# Side-chain changes in a nanobody designed against a phage tail assembly protein

Target, a phage tail assembly protein from Pseudomonadota: MNLNDNNDPGVIDVTPKPSSAPNNAAGEVTLDTPVQRGSQTITKVVVRKPRSGELRGTSLSALMQMDVIALTMVLPRVTVPTLTKPEIEALEPSDLAQLGAEMVNFLLPSADRIPASQST

Starting nanobody (VHH): ELQLVESGGGLVQAGGSLTVSCAASGRPLVLYDVGWSRQAPGKERELVAVIIAFDIIEYADTVKGRFTISRDNAKNTLYLQMNSLKPEDTAMYYCAAQAYSRRDEEYWGQGTQVTVSG

Modelled complex:
């Protein structure tokens, strides 16, 4: 699959397009840039619902605004497989944004959460 | 569900300035790549400016130095300040958002017309 490397703007696309299937499990993210851990390559990470004790050391307000320091503090506690703080700090911004958005989605009131392709 | 409503378009003389706004409701804009696109009659829609994750901003070459995109998270509103306007900037300007982790979720406003005479 090497025909698309030079095709459209690959960084961000706010134009309408046919969508691919999203990550299928709640909280699951397919990383744009996999994490290398020795011989292991981590391509998928699940962000699970945090418990209130797992938010310690930061504020709900900072997390709800996608503050990088807040995300870096909490994501190691709620990722499966566990990503270490150095691994989180080395993520591309797009991958950190994906993981952070899944975590923040768990913090919204349930009526405001977005399931795949629809809302209530 | 995210809803986007543009405002602030109008008629302006060449060399003038105009700010268009995009008010969002339903979800915080901070969870989205957000931006402005424009479409002139008979042309394809083109990306003008974007704010991607963590406030990284990019502009189309045709507007760089003249246009400024910004977001006010407290007001959940996206702005495009357009300076040194030219007749070729005449277009319908659309606000758009794409969710970071659910990339099939894409939202568009209905657009606001900017017309540069002169």
């Amino acid at each position: 699959m090497n025909l698309n490397d030079n095709n459209d703007p690959g960084v961000i696309d706010v134009t309408p397009k046919p969508s691919s299937a999203p990550n299928n499990a709640a909280g699951e993210v397919t990383l744009d840039t996999p994490v290398q851990r020795g011989s292991q390559t981590i391509t998928k990470v699940v962000v699970r619902k945090p418990r209130s004790g797992e938010l310690r050391g930061t504020s709900l307000s900072a997390l709800m605004q996608m503050d990088v320091i807040a995300l870096t503090m909490v994501l190691p506690r709620v990722t499966v497989p566990t990503l270490t703080k150095p691994e989180i700090e080395a993520l591309e911004p797009s991958d950190l944004a994906q993981l952070g958005a899944e975590m923040v989605n768990f913090l919204l009131p349930s009526a405001d959460r977005i399931p795949a392709s629809q809302s209530t | 569900e995210l809803q986007l409503v543009e405002s602030g378009g109008g008629l302006v003389q060449a060399g003038g300035s105009l700010t268009v706004s995009c008010a969002a409701s339903g979800r915080p804009l901070v969870l989205y790549d957000v931006g402005w696109s424009r479409q002139a009659p008979g042309k394809e829609r083109e990306l003008v400016a974007v704010i991607i994750a963590f406030d990284i901003i990019e502009y189309a070459d045709t507007v760089k130095g003249r246009f400024t995109i910004s977001r006010d998270n407290a007001k959940n509103t996206l702005y495009l300040q357009m300076n040194s306007l030219k007749p070729e900037d005449t277009a319908m300007y659309y606000c758009a958002a794409q969710a970071y982790s659910r990339r099939d979720e894409e939202y568009w406003g209905q657009g606001t017309q900017v017309t540069v005479s002169g």

The site centred on the target's helical surface from Pro93 to Asn105 and on nearby Gln65, Met66, Val68 and Leu71. It also included the target's N-terminal segment around Val14 and its loop around Ile114. Both chains are numbered sequentially, without an antibody numbering scheme. All structures and binding effects described here were computed, not measured.

## Step 1: p.Tyr100Ile

Predicted affinity increased with p.Tyr100Ile in CDR3, and this variant became the working design. Isoleucine lay against target Met66, Ala97 and Ala101, as tyrosine had, so a compact aliphatic group may suit this nonpolar patch. The binder also shifted, bringing its Leu31 and Tyr32 against target Ile114 while giving up some other contacts.

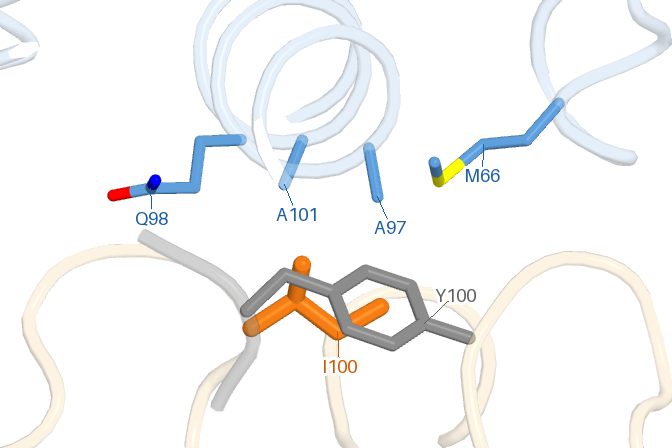
The p.Tyr100Ile change, with the old side chain gray, the new one orange, and target Met66, Ala97, Gln98 and Ala101 blue. The close-ups each come from a single predicted structure, whose polar contacts are dashed; the text goes by what most predictions agree on, which may be fewer bonds.

## Step 2: p.Val50Met + p.Arg102Leu

Together, p.Val50Met + p.Arg102Leu were predicted to weaken binding greatly and were discarded. In CDR3, Arg102 had formed a salt bridge with target Glu102 and hydrogen bonds to the backbone of target Ile114 and Pro115. Leucine, incapable of either interaction, rested against target Gln98. CDR2 position 50 made no stable target contact in either form, although its contribution was not isolated.

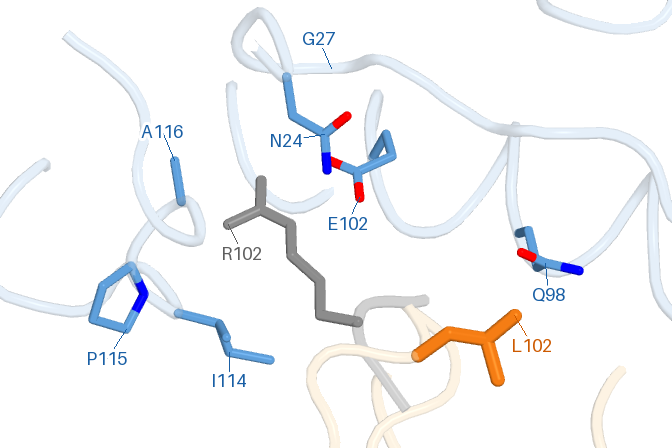
The p.Arg102Leu change with target Gln98, Glu102, Ile114 and Pro115.

## Step 3: p.Ile100Leu + p.Glu106Thr

The predicted effect of p.Ile100Leu + p.Glu106Thr, both in CDR3, was negative, and neither was kept. Leu100 retained target Ala97 and Ala101 but lost Met66. Position 106 exchanged a marginal contact with target Lys17 for a hydrogen bond to the target Asp13 backbone. Binder Arg103 also lost its salt bridge to target Asp32.

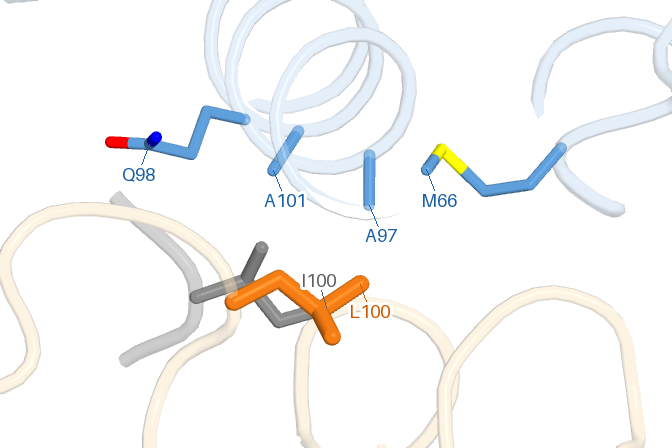
The p.Ile100Leu change with target Met66, Ala97 and Ala101.

## Step 4: p.Arg102Glu

Predicted affinity decreased sharply with p.Arg102Glu, which was rejected. The complex could not be modelled reliably, leaving the new contacts unknown. A carboxylate would plausibly repel target Glu102 and could not donate arginine's hydrogen bonds to the target backbone.

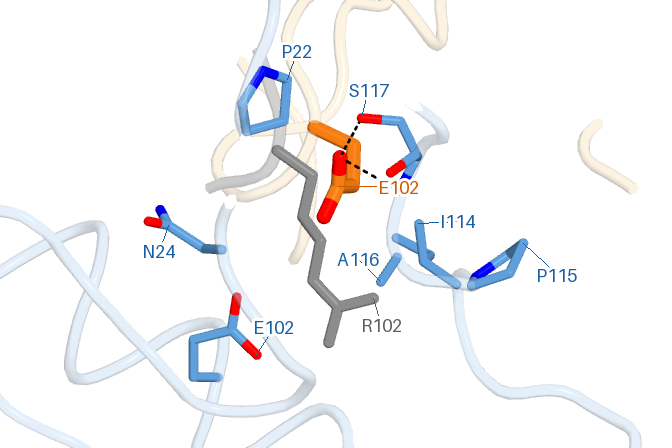
The p.Arg102Glu change with target Glu102, Ile114 and Pro115.

## Step 5: p.Gln98Glu + p.Arg102Tyr

The CDR3 pair p.Gln98Glu + p.Arg102Tyr was far inferior by the score and was dropped. Tyr102 only grazed target Pro22, Gln98 and Ser117, and binder position 98 had no lasting contact before or after. Binder Arg103 left target Asp32 for target Glu102 and the Ile114 backbone, but this apparently did not compensate.

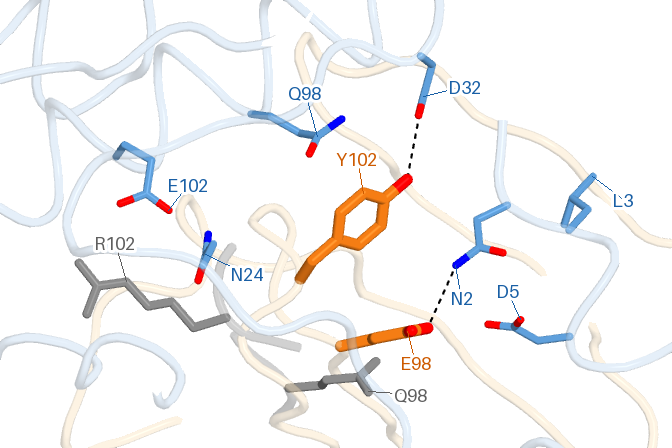
The p.Gln98Glu + p.Arg102Tyr changes with target Asp32, Gln98 and Glu102.

## Step 6: p.Val30Trp

The CDR1 variant p.Val30Trp was predicted to bind much worse and was set aside. Valine had contacted target Gln65 and Met66. Tryptophan kept Gln65 and hydrogen-bonded to the target Met64 backbone, but binder Pro28 and Leu31 lost target Leu108 and Ile114, respectively. The bulky indole may have disturbed the packing of its neighbours.

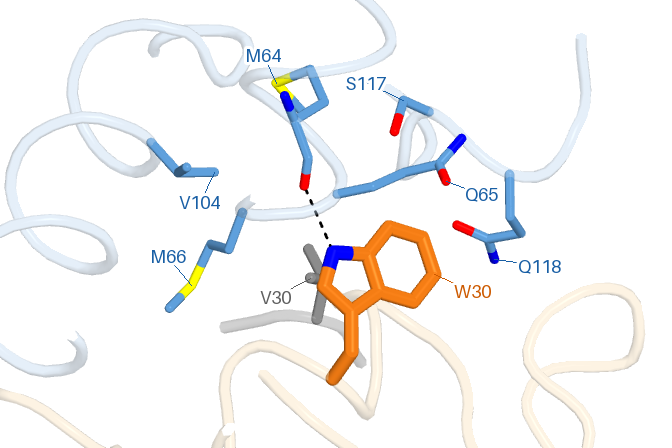
The p.Val30Trp change with target Met64, Gln65 and Met66.

## Step 7: p.Val30Ile

The p.Val30Ile change was predicted to strengthen binding and entered the working design. In a shifted pose, isoleucine kept valine's contact with target Gln65 but not Met66. An extra methylene may improve the fit without tryptophan's bulk, though the contacts alone did not explain the gain.

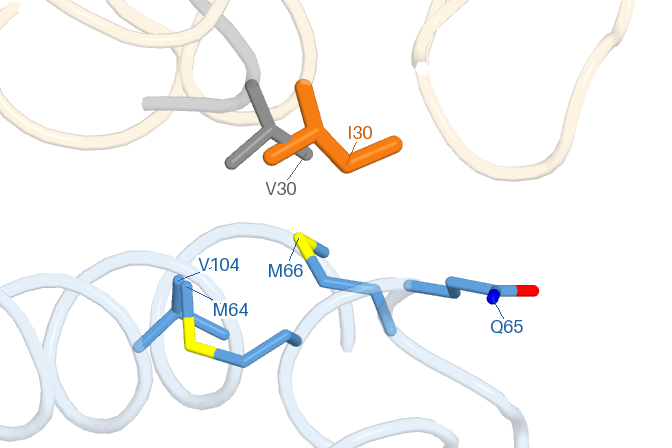
The p.Val30Ile change with target Gln65, Met66 and Val104.

## Step 8: p.Glu106Thr

Alone, p.Glu106Thr left predicted affinity about the same and was not retained. Glutamate had brushed target Val14 and Thr15, whereas threonine again bonded to the target Asp13 backbone. This suggested that Leu100 caused the decline in step 3, although the working design had since changed.

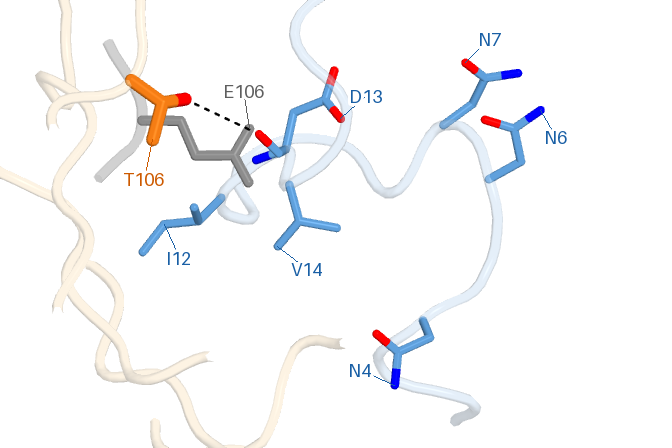
The p.Glu106Thr change with target Ile12, Asp13 and Val14.

## Step 9: p.Glu58Asp

The predicted effect of p.Glu58Asp in CDR2 was neutral, so glutamate stayed. The shorter acid lost contact with target Met1, while binder Leu47 met target Leu3. These contacts at the end of the target chain may have been minor or have offset each other.

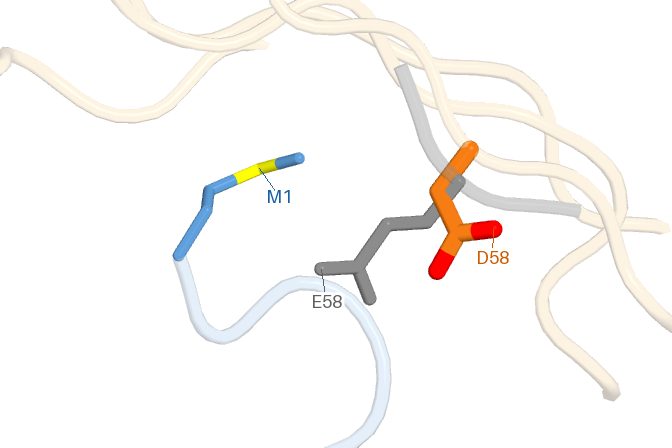
The p.Glu58Asp change with target Met1.

## Step 10: p.Asp33Glu

The CDR1 variant p.Asp33Glu was roughly equivalent by the score and was not adopted. Aspartate had only skimmed target Leu3, and glutamate found no regular partner despite its longer reach.

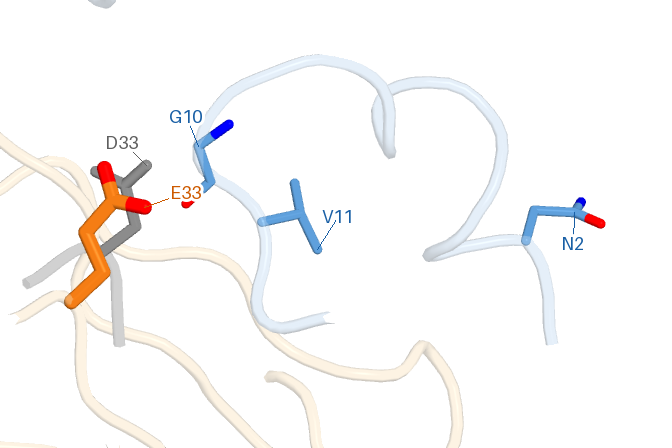
The p.Asp33Glu change with target Asn2, Gly10 and Val11.

## Step 11: p.Ile52Tyr + p.Glu105Leu

The combination p.Ile52Tyr + p.Glu105Leu had a positive predicted effect, and both changes were carried forward. In CDR2, Ile52 had scarcely reached target Asn2, whereas tyrosine hydrogen-bonded to the target Val14 backbone and lay against Thr15 and Pro16. In CDR3, Leu105 touched target Ile114 more lightly than glutamate had.

As the pose shifted, binder Ile100 gained target Gln98. Binder Arg102 gained target Ser117 but lost its Glu102 salt bridge and Ile114 hydrogen bond. The tyrosine contacts offered a plausible explanation, but this step did not separate the two changes.

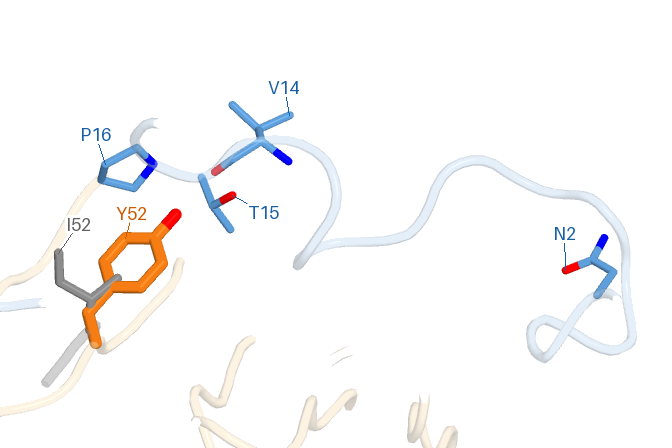
The p.Ile52Tyr change with target Val14, Thr15 and Pro16.

## Step 12: p.Leu31Phe

A large decrease in predicted affinity followed p.Leu31Phe in CDR1, and leucine was retained. It had nestled against target Ala101, Val104 and Ile114. A rigid aromatic ring may not fit there, but the variant gave no dependable structure against which to check this.

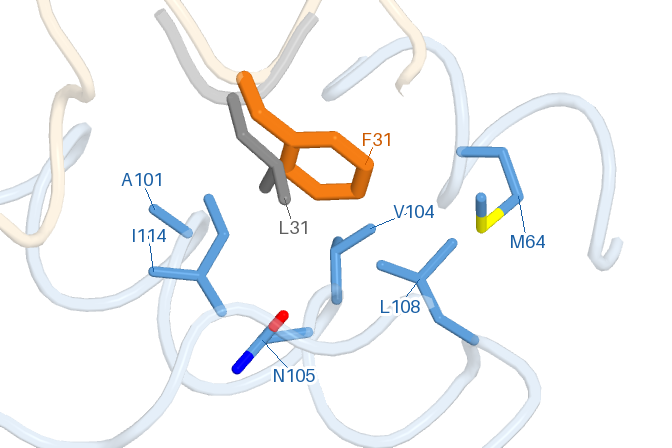
The p.Leu31Phe change with target Ala101, Val104 and Ile114.

## Step 13: p.Asp33Asn

Predicted binding was essentially unchanged by p.Asp33Asn, which was not kept. Aspartate had no stable partner, asparagine lightly touched target Ile12, and framework Trp108 regained target Val14. Together with step 10, this suggested that small differences in length or charge mattered little here.

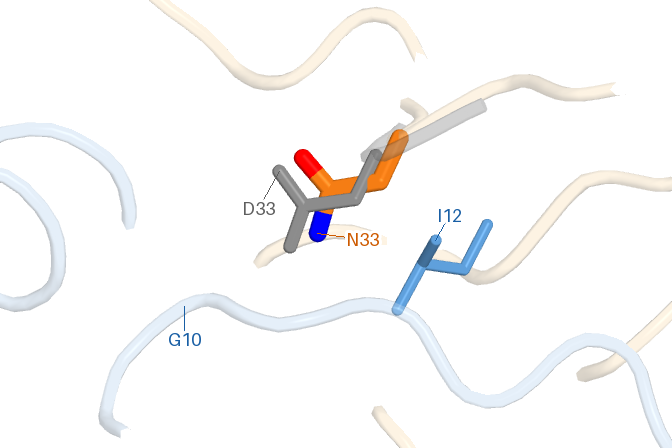
The p.Asp33Asn change with target Gly10 and Ile12.

## Step 14: p.Phe54Tyr + p.Gln98Trp

With p.Phe54Tyr + p.Gln98Trp, the nanobody was predicted to bind worse, and the working design stood. In CDR2, Phe54 had occupied a hydrophobic patch of target Met66, Val68, Leu71, Pro93, Leu96 and Ala97. Tyrosine bonded to the Met66 backbone but lost packing with Met66, Leu71 and Pro93. In CDR3, Trp98 met target Pro16, whereas glutamine had grazed Thr15. A hydroxyl may suit the patch poorly, although either change could have been responsible.

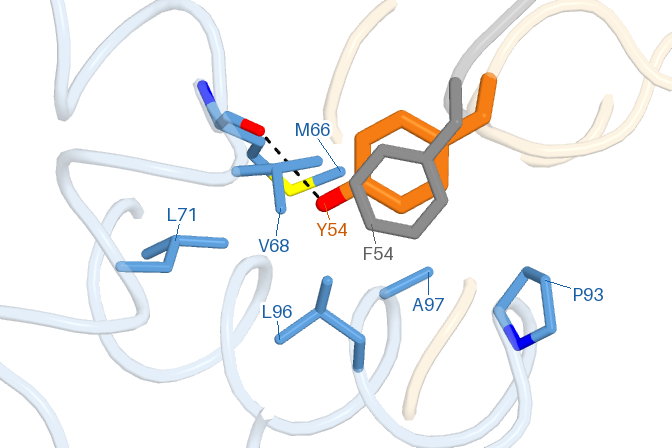
The p.Phe54Tyr change with target Met66, Val68, Leu71, Pro93, Leu96 and Ala97.

## Step 15: p.Glu106Tyr

The p.Glu106Tyr change had no appreciable predicted effect and was left out. Tyrosine settled against target Asp13, replacing faint contacts with target Asn4, Val11 and Ile12. As with threonine, engaging Asp13 seemed to offer little.

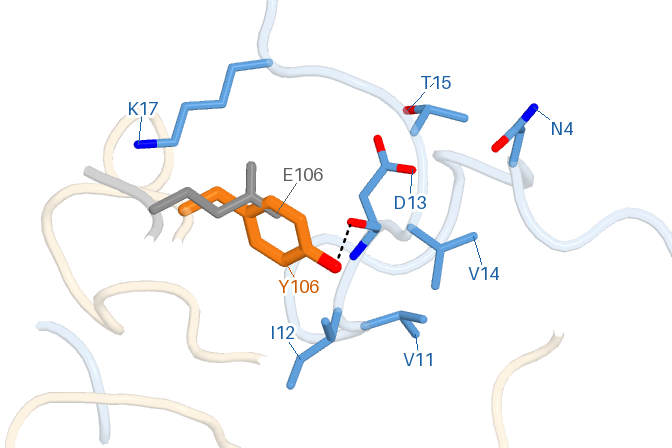
The p.Glu106Tyr change with target Asn4, Val11, Ile12 and Asp13.

## Step 16: p.Ile30Val + p.Ala97Tyr

The pair p.Ile30Val + p.Ala97Tyr was predicted to weaken binding markedly and was rejected. Valine contacted target Gln65 and Met66, as isoleucine did by this stage, and CDR3 position 97 made no consistent target contact in either form. Binder Phe54 lost target Met66, and binder Arg102 lost target Ser117. Reversing step 7 probably contributed, and the large tyrosine may have altered the binder's own packing.

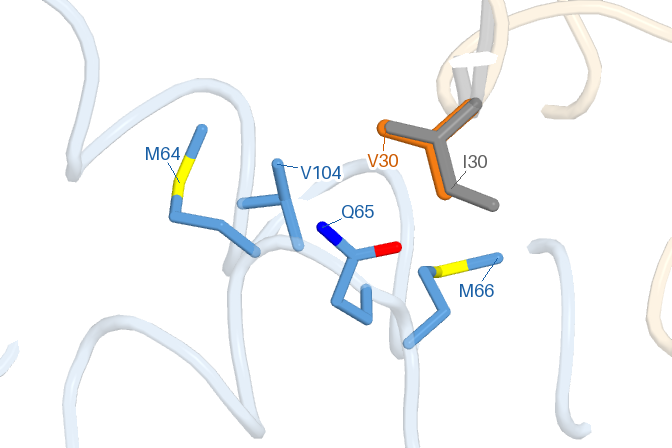
The p.Ile30Val change with target Met64, Gln65 and Met66.

## Step 17: p.Tyr52Ser

Predicted affinity decreased with p.Tyr52Ser, so tyrosine remained. The short serine lost the hydrogen bond to target Val14 and the packing with Thr15 and Pro16, and binder Arg103 parted from target Asp32. This single change supported a role for Tyr52 in the gain at step 11.

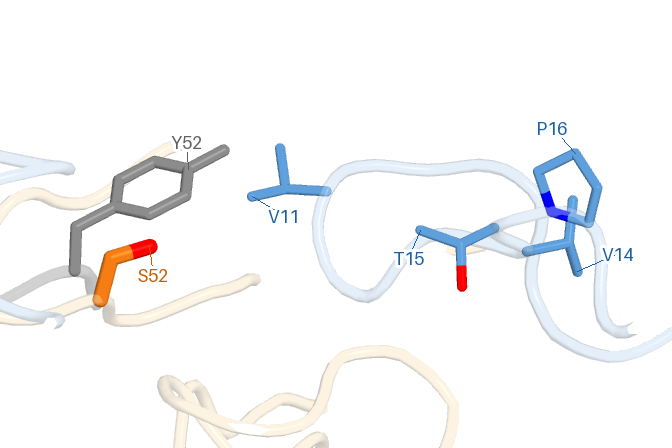
The p.Tyr52Ser change with target Val14, Thr15 and Pro16.

## Step 18: p.Ser101Asn

The CDR3 variant p.Ser101Asn was inferior by the score and was not adopted. Asparagine preserved serine's contacts with target Gln98 and Glu102 and added a hydrogen bond to the Gln98 backbone. However, the residue's own backbone bond to target Asn23 disappeared, as did the salt bridge from binder Arg103 to target Asp32. These losses may have outweighed the added bond.

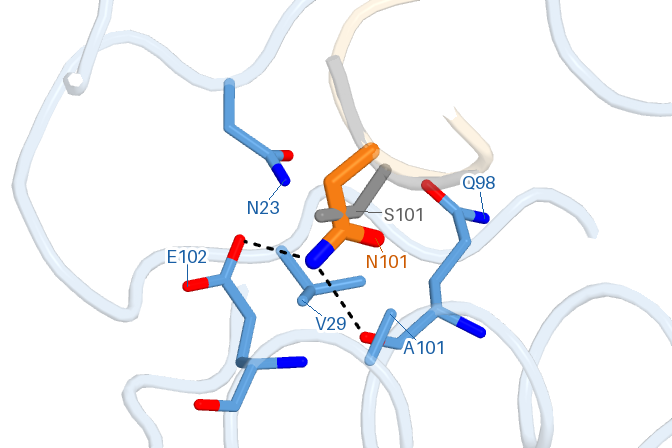
The p.Ser101Asn change with target Asn23, Gln98 and Glu102.

## The resulting design: p.Val30Ile + p.Ile52Tyr + p.Tyr100Ile + p.Glu105Leu

The working design from step 11 was the best overall. It was predicted to bind far better than the starting nanobody, and its interface was modelled with confidence.

Final sequence: ELQLVESGGGLVQAGGSLTVSCAASGRPLILYDVGWSRQAPGKERELVAVIYAFDIIEYADTVKGRFTISRDNAKNTLYLQMNSLKPEDTAMYYCAAQAISRRDLEYWGQGTQVTVSG

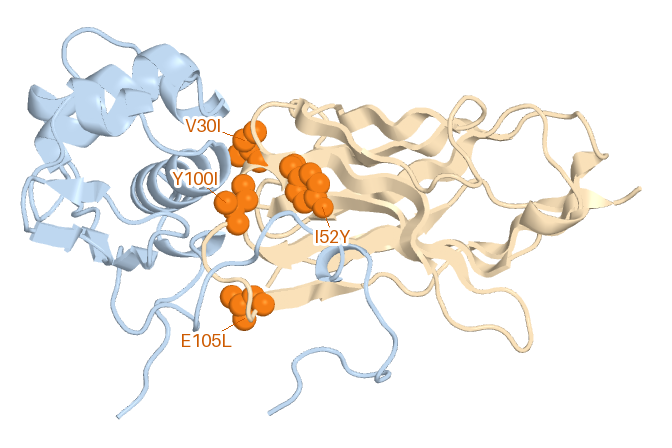
The final complex, with the target pale blue, the binder pale orange and side chains that differ from the start as orange spheres.

## What the predictions favored at this site

The predictions favored closely fitted nonpolar side chains on and around the target's helices: binder Ile30 at target Gln65 and Met66, Leu31 at target Ala101, Val104 and Ile114, Phe54 in the patch around target Leu71, and Ile100 at target Ala97 and Ala101. At binder position 52 they favored tyrosine, which could both pack and hydrogen-bond along target Val14 to Pro16.

In the polar part of CDR3, they favored the small Ser101 beside target Glu102, and Arg102 reaching the backbone of the target loop at Pro115. Binder Arg103 was never varied, but several inferior variants lost its salt bridge to target Asp32.

The predictions disfavored aromatic bulk at binder positions 30 and 31, serine at 52, asparagine at 101, and every variant that replaced Arg102. Binder Met50, Tyr54, Tyr97, Glu98, Trp98 and Leu100 appeared only in unfavorable pairs, and Leu105 only in a favorable one, so their individual effects remained uncertain. Single changes at binder positions 33, 58 and 106 made little predicted difference, and a new hydrogen bond did not by itself ensure higher predicted affinity.